# Side-chain replacements in a minibinder against a DUF1735 protein

The target is a DUF1735 domain-containing protein from Flavobacteriaceae.

Target sequence: MVSINDVKLKTIIFATYYAIMKKILTLFIAISFISCNDGDFDIPNFQFNNTIYSCDNYVLYVTNNSKTETLVITLTNNELGTDIGTVSYPVNSSRKAVYRLFKSAIDNNYFCQTIPPITPSVISELDAISATINITTSEVKDKDNVLTGYSYDISFSDLLFKDSDGRIFYESFPFGSFEIDLEDL

Starting minibinder sequence: MYAPITVKFKGKEYTLGSLPEEIEEEFAKADLSEIEVISFTGPISKEEAEEILKLYLERLREAL

Predicted complex (target, then binder):
Amino acid sequence: MVSINDVKLKTIIFATYYAIMKKILTLFIAISFISCNDGDFDIPNFQFNNTIYSCDNYVLYVTNNSKTETLVITLTNNELGTDIGTVSYPVNSSRKAVYRLFKSAIDNNYFCQTIPPITPSVISELDAISATINITTSEVKDKDNVLTGYSYDISFSDLLFKDSDGRIFYESFPFGSFEIDLEDL
Amino acid sequence: MYAPITVKFKGKEYTLGSLPEEIEEEFAKADLSEIEVISFTGPISKEEAEEILKLYLERLREAL
């Protein structure tokens, strides 16, 4: 009599536990899908060409081929010098990195204007919340080993954008390289 | 030379040259005293940033 009741009770407990575990597993799977969808599949793959446009050695930008997307760096006018090697600078109130999507193609002079152009309209803008700007300076010499200028290779470490849909993070992000001739120093 | 300039207008922050279209007419009609330069980047002074704001506002008014 007691033995039969104990078996039924254990069966009910096991079935209840199994049902609870299935519900927990289902909820865990649903949470995992939400977490996987937050930013992982929607991370932009910016397709910039590696040509750096420069305005007076402190505004540097790259574009996509159609010139409708830009990544622009604004420096403090002292980062592009003649000291050989790598120096790293934080993105902060004095050094900005900004993504823009334009309604139509920009001219090559767009960021070289003192007064921002009214057109084309900006569809989207993302300010880097944080990043490290890495600048590697090297010498440029002619065939006779005579110094003719300097080359600057620029990249980001830990580049973080945040928008309303989530965060966009790049542990390493190449920007590009360009040269400054001695006569332009 | 482009230098990012952030202004405060009616409690919100905007970057010159990337104003939302719905704000442009209200911004263009504003008195300069209603618009505060709160940050600027590059080798410009605050006085230069304020002059750029003034000239930008004049251009925006002409475009609208």
């Amino acid at each position: 009599m007691v033995s039969i009741n104990d078996v039924k009770l254990k069966t009910i407990i096991f079935a209840t536990y199994y049902a609870i575990m299935k519900k927990i597993l289902t909820l865990f799977i649903a949470i995992s899908f939400i977490s996987c969808n937050d930013g992982d599949f929607d991370i932009p793959n910016f397709q910039f060409n590696n040509t750096i446009y420069s305005c007076d050695n402190y505004v540097l930008y790259v574009t996509n081929n159609s010139k409708t997307e830009t990544l622009v760096i604004t420096l403090t006018n002292n980062e592009l010098g003649t000291d050989i090697g790598t120096v790293s600078y934080p993105v902060n109130s004095s050094r900005k990195a900004v993504y823009r999507l334009f309604k139509s193609a920009i001219d090559n002079n767009y960021f070289c204007q003192t007064i921002p152009p009214i057109t084309p309209s900006v569809i989207s803008e993302l300010d880097a919340i944080s990043a490290t700007i890495n600048i590697t300076t090297s010498e440029v010499k002619d065939k006779d080993n005579v110094l003719t200028g300097y080359s600057y290779d620029i990249s980001f470490s830990d580049l973080l954008f945040k928008d309303s849909d989530g965060r966009i993070f790049y542990e390493s992000f190449p920007f590009g390289s360009f040269e400054i001739d001695l006569e332009d120093l | 030379m482009y230098a990012p300039i952030t202004v405060k207008f009616k409690g919100k922050e905007y970057t010159l040259g990337s104003l939302p279209e719905e704000i442009e007419e209200e911004f263009a009609k504003a008195d300069l005293s209603e618009i505060e330069v709160i940050s600027f980047t590059g080798p410009i002074s605050k006085e230069e940033a304020e002059e750029i704001l003034k000239l930008y506002l004049e251009r925006l008014r002409e475009a609208l």

All structures and outcomes are computed rather than measured, with each change judged by how a prediction model scores the interface.

## The binder loop facing target P116

The first step, L16S, leaves predicted binding essentially unchanged. Binder L16 only grazes target R100 and P116, and serine still brushes P116, so the leucine probably has little to lose. The starting sequence remains the working design.

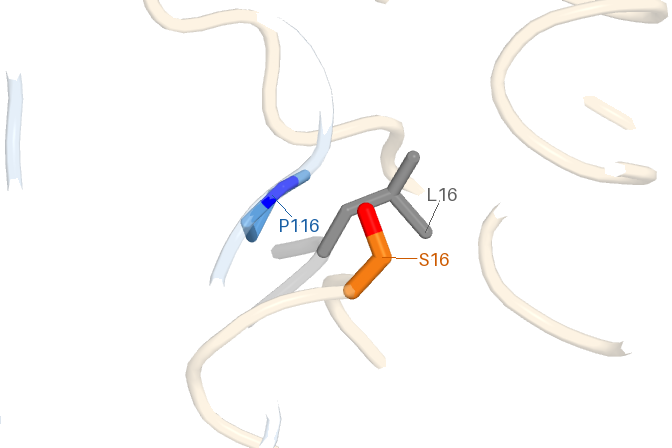
L16S beside target P116, with the old side chain in gray, the new one in orange and the target in blue. Here and below, any dashes link polar atoms that lie close in one sampled model; the text follows the consensus of the predictions, so the two can differ.

At the next loop position, G17F is predicted to weaken binding greatly and is discarded. Binder G17 lies just within reach of target R100, Y110, P116, P117 and V122. With phenylalanine the binder cannot be placed reliably, perhaps because the ring finds no room there.

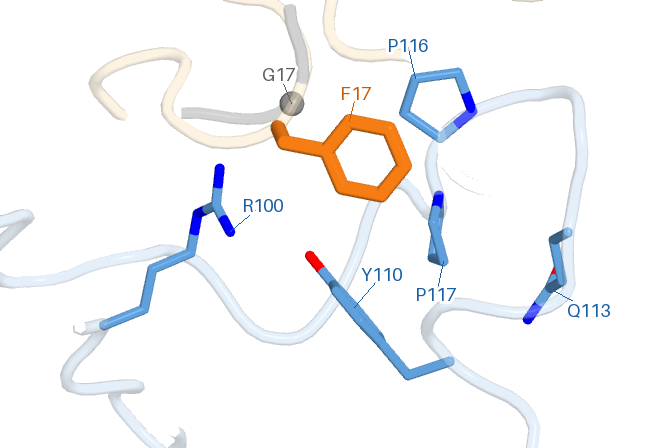
G17F among target R100, Y110, Q113, P116 and P117.

## The second helix and the loop over target Y58

L60F is inferior by the score and is not kept. Both side chains rest against target I118 from the binder's second helix. Elsewhere, binder R59 gains hydrogen bonds to the target backbone while binder Y2 loses its backbone bond with target Q113. These mixed changes do not clearly explain the decline.

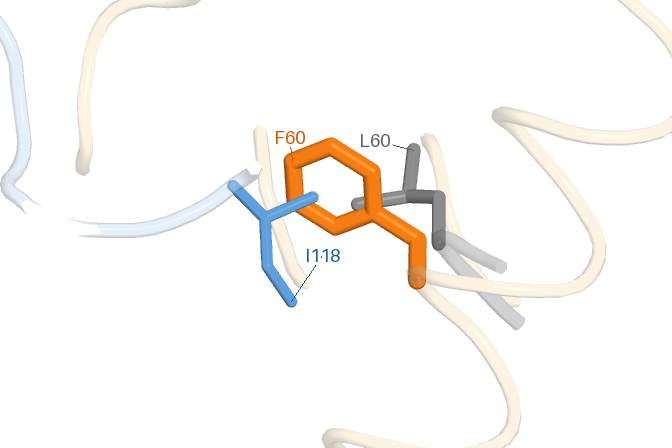
L60F next to target I118.

With P43F, predicted binding stays about the same. Binder P43 lies against target Y58, and phenylalanine keeps that contact while reaching target T74 as well. The wider coverage of the strands brings no evident benefit, and proline stays.

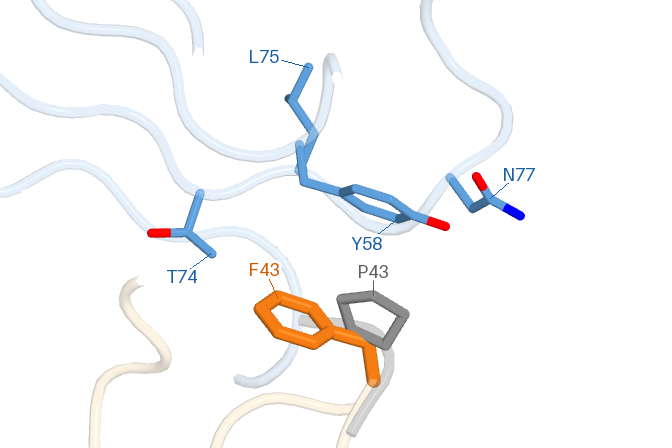
P43F near target Y58, T74, L75 and N77.

Together, L55I and R59V are predicted to destabilize the complex, and neither is retained. Binder I55 still meets target I115, but valine at 59 touches only target I118, where arginine spans both. The shorter reach may be responsible, as may placing two beta-branched residues in a helix.

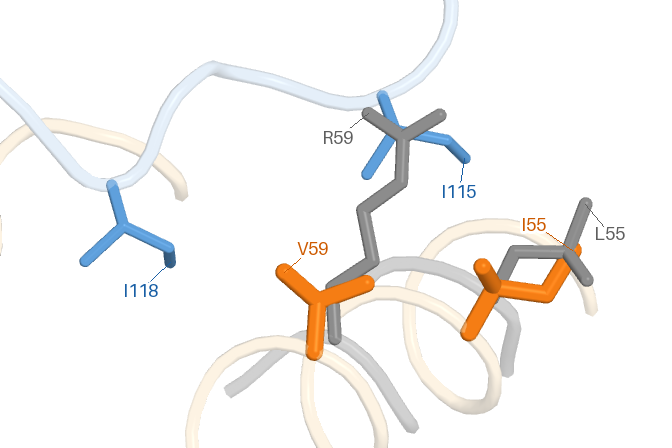
L55I and R59V opposite target I115 and I118.

## The amino terminus and neighboring loops

Y2F is predicted to strengthen binding greatly and enters the working design. Binder Y2 hydrogen-bonds to target R100 and leans on F111. Phenylalanine instead settles among target V59, V72, V98, R100 and F111, and its backbone gains a hydrogen bond to target T74. Removing the hydroxyl plausibly lets the ring enter this largely nonpolar pocket without burying a polar group.

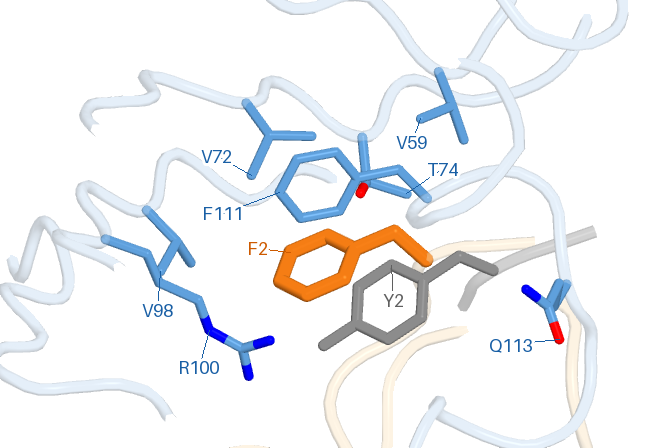
Y2F with target V59, V72, T74, V98, R100 and F111.

Predicted binding is sharply reduced by S18P, which is dropped. Binder S18 touches target V122 and hydrogen-bonds to E125. Proline loses that bond and lies along target I118, P120, S121 and V122 in a shifted pose. Its rigid ring, unable to donate a hydrogen bond, probably disturbs how the loop is seated.

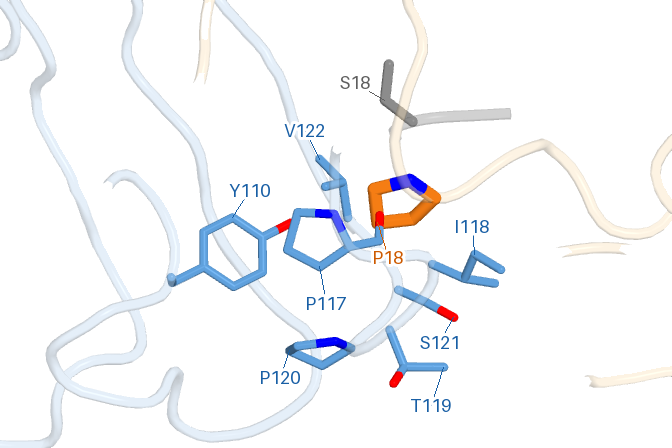
S18P near target I118, P120, S121 and V122, with the old binder laid onto the new pose.

The replacement M1F is far inferior by the score, so methionine remains. Binder M1 contacts target D56 and Y58 and pairs its backbone with target C112 and Q113. Phenylalanine gives up these interactions and only skims target F111 and Q113, suggesting that a flexible chain seats the terminus better than a ring.

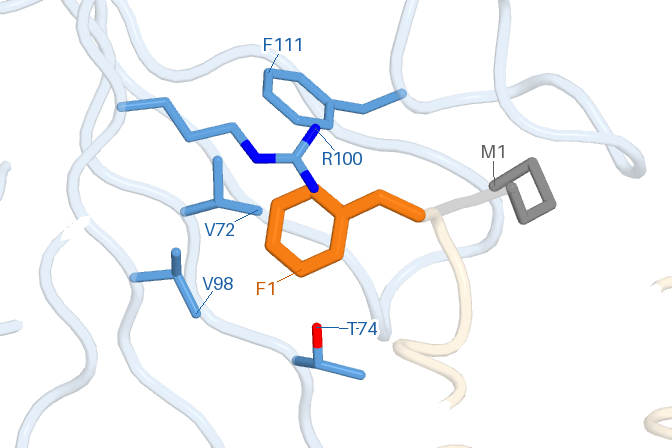
M1F with target V72, T74, V98, R100 and F111, the old binder superimposed on the new pose.

Combining A3P with P4Y has no clear effect on predicted binding, and the working design stands. Binder P3 meets target T114, where alanine has no steady partner, and position 4 trades target K96 for V72, T74 and V98. Meanwhile binder F2 leaves target V59 and gains P116 and P117, so the changes may largely redistribute the packing.

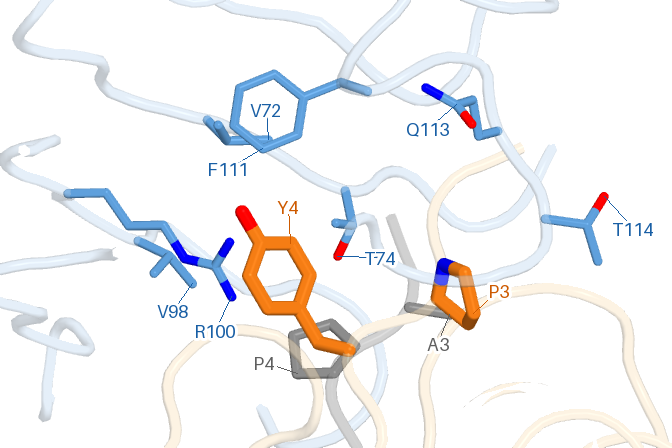
A3P and P4Y with target V72, T74, V98 and T114.

S18N with G42F is predicted to weaken binding, and the pair is set aside. Asparagine preserves the serine's contacts with target V122 and E125. Binder F42 rests on target S94 but lacks the glycine's backbone bond to target S93. This loop may need glycine's flexibility, although the step isolates neither replacement.

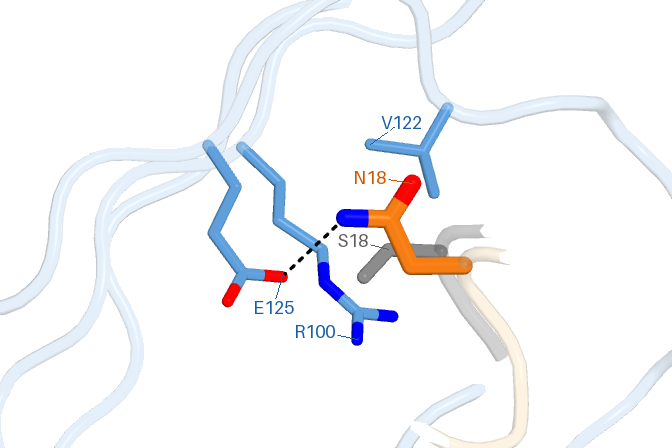
S18N beside target R100, V122 and E125.

## The first helix

E21G ties with the working design by the score and is not adopted. Binder E21 forms a salt bridge with target K103 and a hydrogen bond with S121, and glycine loses both. These polar contacts apparently contribute little, perhaps because water competes for them.

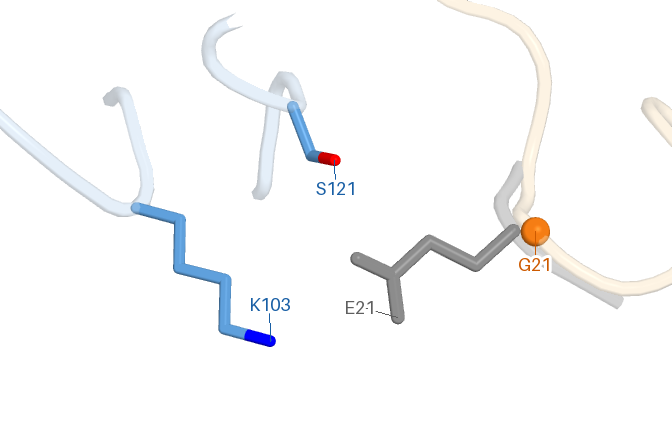
E21G opposite target K103 and S121.

## The target's strand pocket and proline-rich loop

Predicted binding is improved by P4F with R59Q, and both join the working design. Whereas binder P4 touches only target K96, F4 lies among target V72, T74, V98, R100 and F111. Binder F2, previously in that pocket, now sits against target F111 and P116. Binder Q59 keeps the arginine's contact with target I118 and its bond to the P116 backbone, but releases I115. Having two rings on adjacent surfaces is a plausible source of the gain, though neither replacement is tested alone.

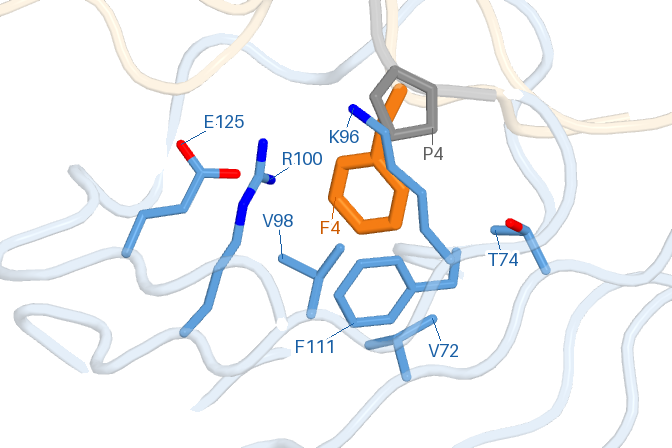
P4F among target V72, T74, K96, V98, R100 and F111.

L16F is predicted to destabilize the complex severely and is rejected. Binder L16 by now rests on target P116. Phenylalanine does too, and adds a backbone bond to target R100, while binder F4 loses target F111. Crowding near the pocket is possible, but the contacts do not account for so large a loss.

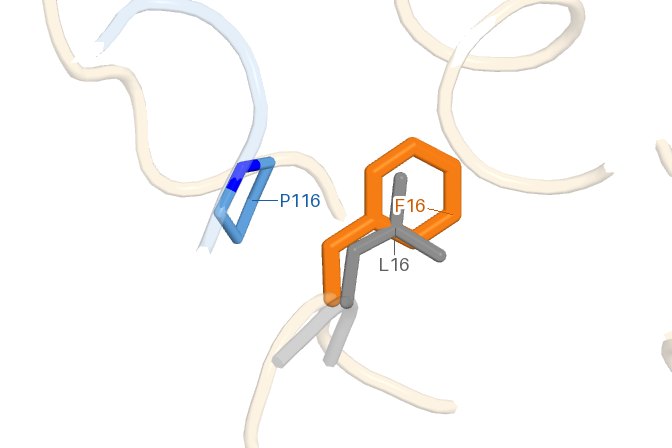
L16F against target P116.

Making F2Y and Q59T together leaves predicted binding about level, and neither is carried forward. Binder Y2 hydrogen-bonds to target R100 and adds packing against Y110 and P117, while T59 keeps target I118 but loses the bond to P116. With binder F4 filling the pocket, a hydroxyl at position 2 may no longer be costly, or the two replacements may offset each other.

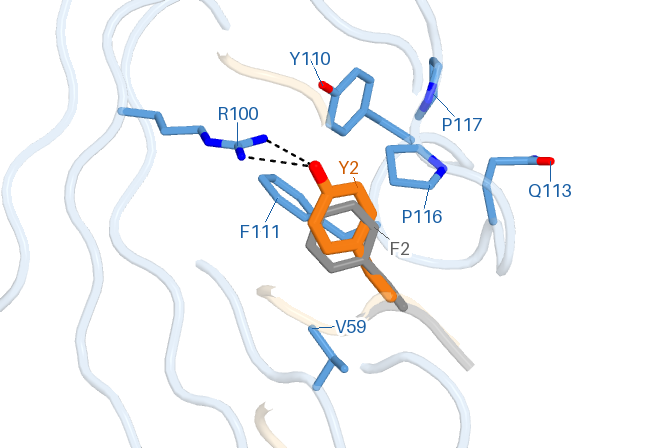
F2Y with target R100, Y110, F111, Q113, P116 and P117.

The pair P43Y and L60M is inferior by the score and is left out. Binder Y43 retains target Y58 but loses the proline's contact with T76, and nearby binder T41 parts from target S94 and K96. Methionine meets target I118 just as leucine does. The losses point toward the loop, without excluding a cost in the helix.

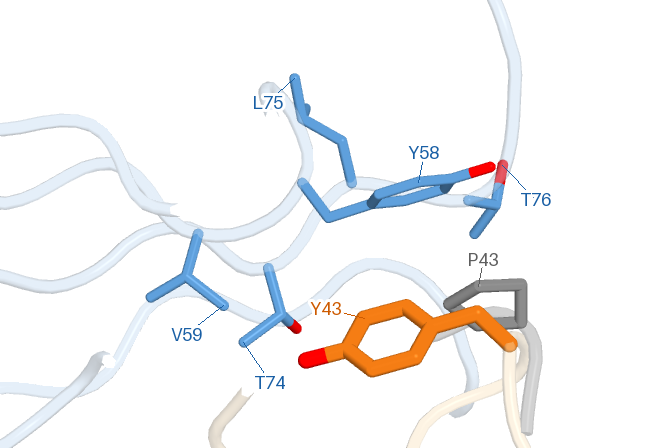
P43Y near target Y58, V59, T74, L75 and T76.

When F4L accompanies Q59L, predicted binding is reduced, so the working design is unaltered. Binder L4 touches target T74, K96 and V98 but misses V72, R100 and F111, which the ring reaches. Binder L59 lies against target I115 and I118 without the glutamine's hydrogen bond. An underfilled pocket seems the likelier cause, since the variant carrying T59 loses that same bond at no net cost.

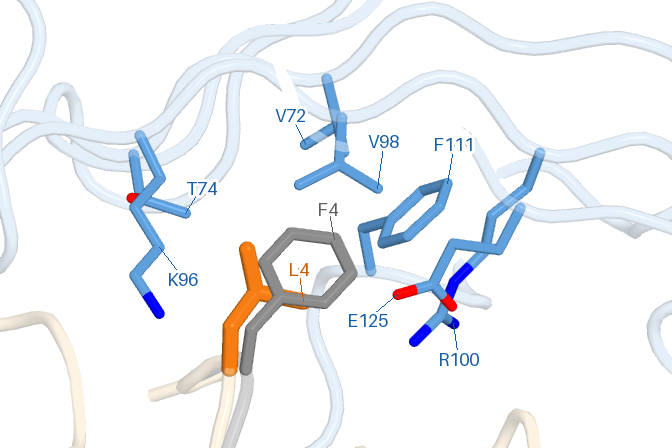
F4L among target V72, T74, K96, V98, R100 and F111.

G17N produces no appreciable change in predicted binding, and glycine is kept. In place of glycine's glancing contacts, asparagine hydrogen-bonds to target R100, Y110 and the P117 backbone. Binder F4, L16 and Y56, however, lose their packing against target F111, P116 and I115, respectively, which may cancel the benefit.

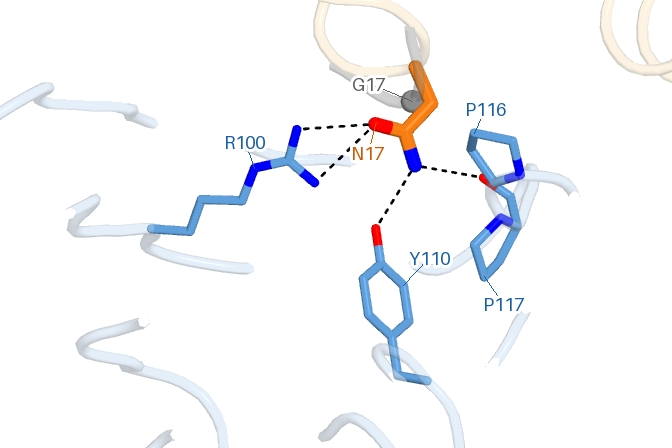
G17N beside target R100, Y110, P116 and P117.

## The interface as a whole

The best design carries Y2F, P4F and R59Q, and it is far superior to the start by the score, with a confidently predicted interface.

Final sequence: MFAFITVKFKGKEYTLGSLPEEIEEEFAKADLSEIEVISFTGPISKEEAEEILKLYLEQLREAL

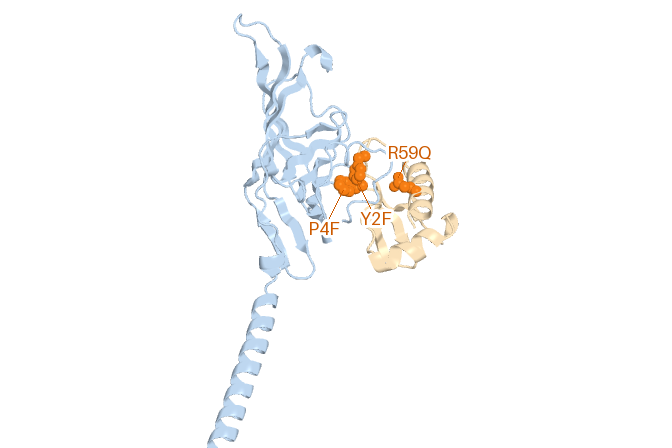
The final complex, with the target in pale blue, the binder in pale orange and the side chains changed by Y2F, P4F and R59Q as orange spheres.

The predictions favor a phenylalanine in the target pocket formed by V72, V98, R100 and F111. In the best design binder position 4 supplies it, while an aromatic ring at position 2 covers target F111 and P116 and a flexible methionine at position 1 meets target Y58. Along the second helix, binder I52, L55, Y56 and L60 present a largely nonpolar face to the target loop from T114 to I118, with glutamine a suitable neighbor at 59. The binder's loops are best served by serine at 18, bonded to target E125, and by compact T41, G42 and P43 against the strands and their adjoining loops.

The same predictions disfavor phenylalanine at binder positions 1, 16, 17 and 60 and proline at 18. On the weaker evidence of paired replacements, they also discourage leucine at 4 and a ring at 42. Added hydrogen bonds or broader contact at the rim do not by themselves improve predicted binding, so aromatic bulk is best reserved for the pocket and the surface beside it.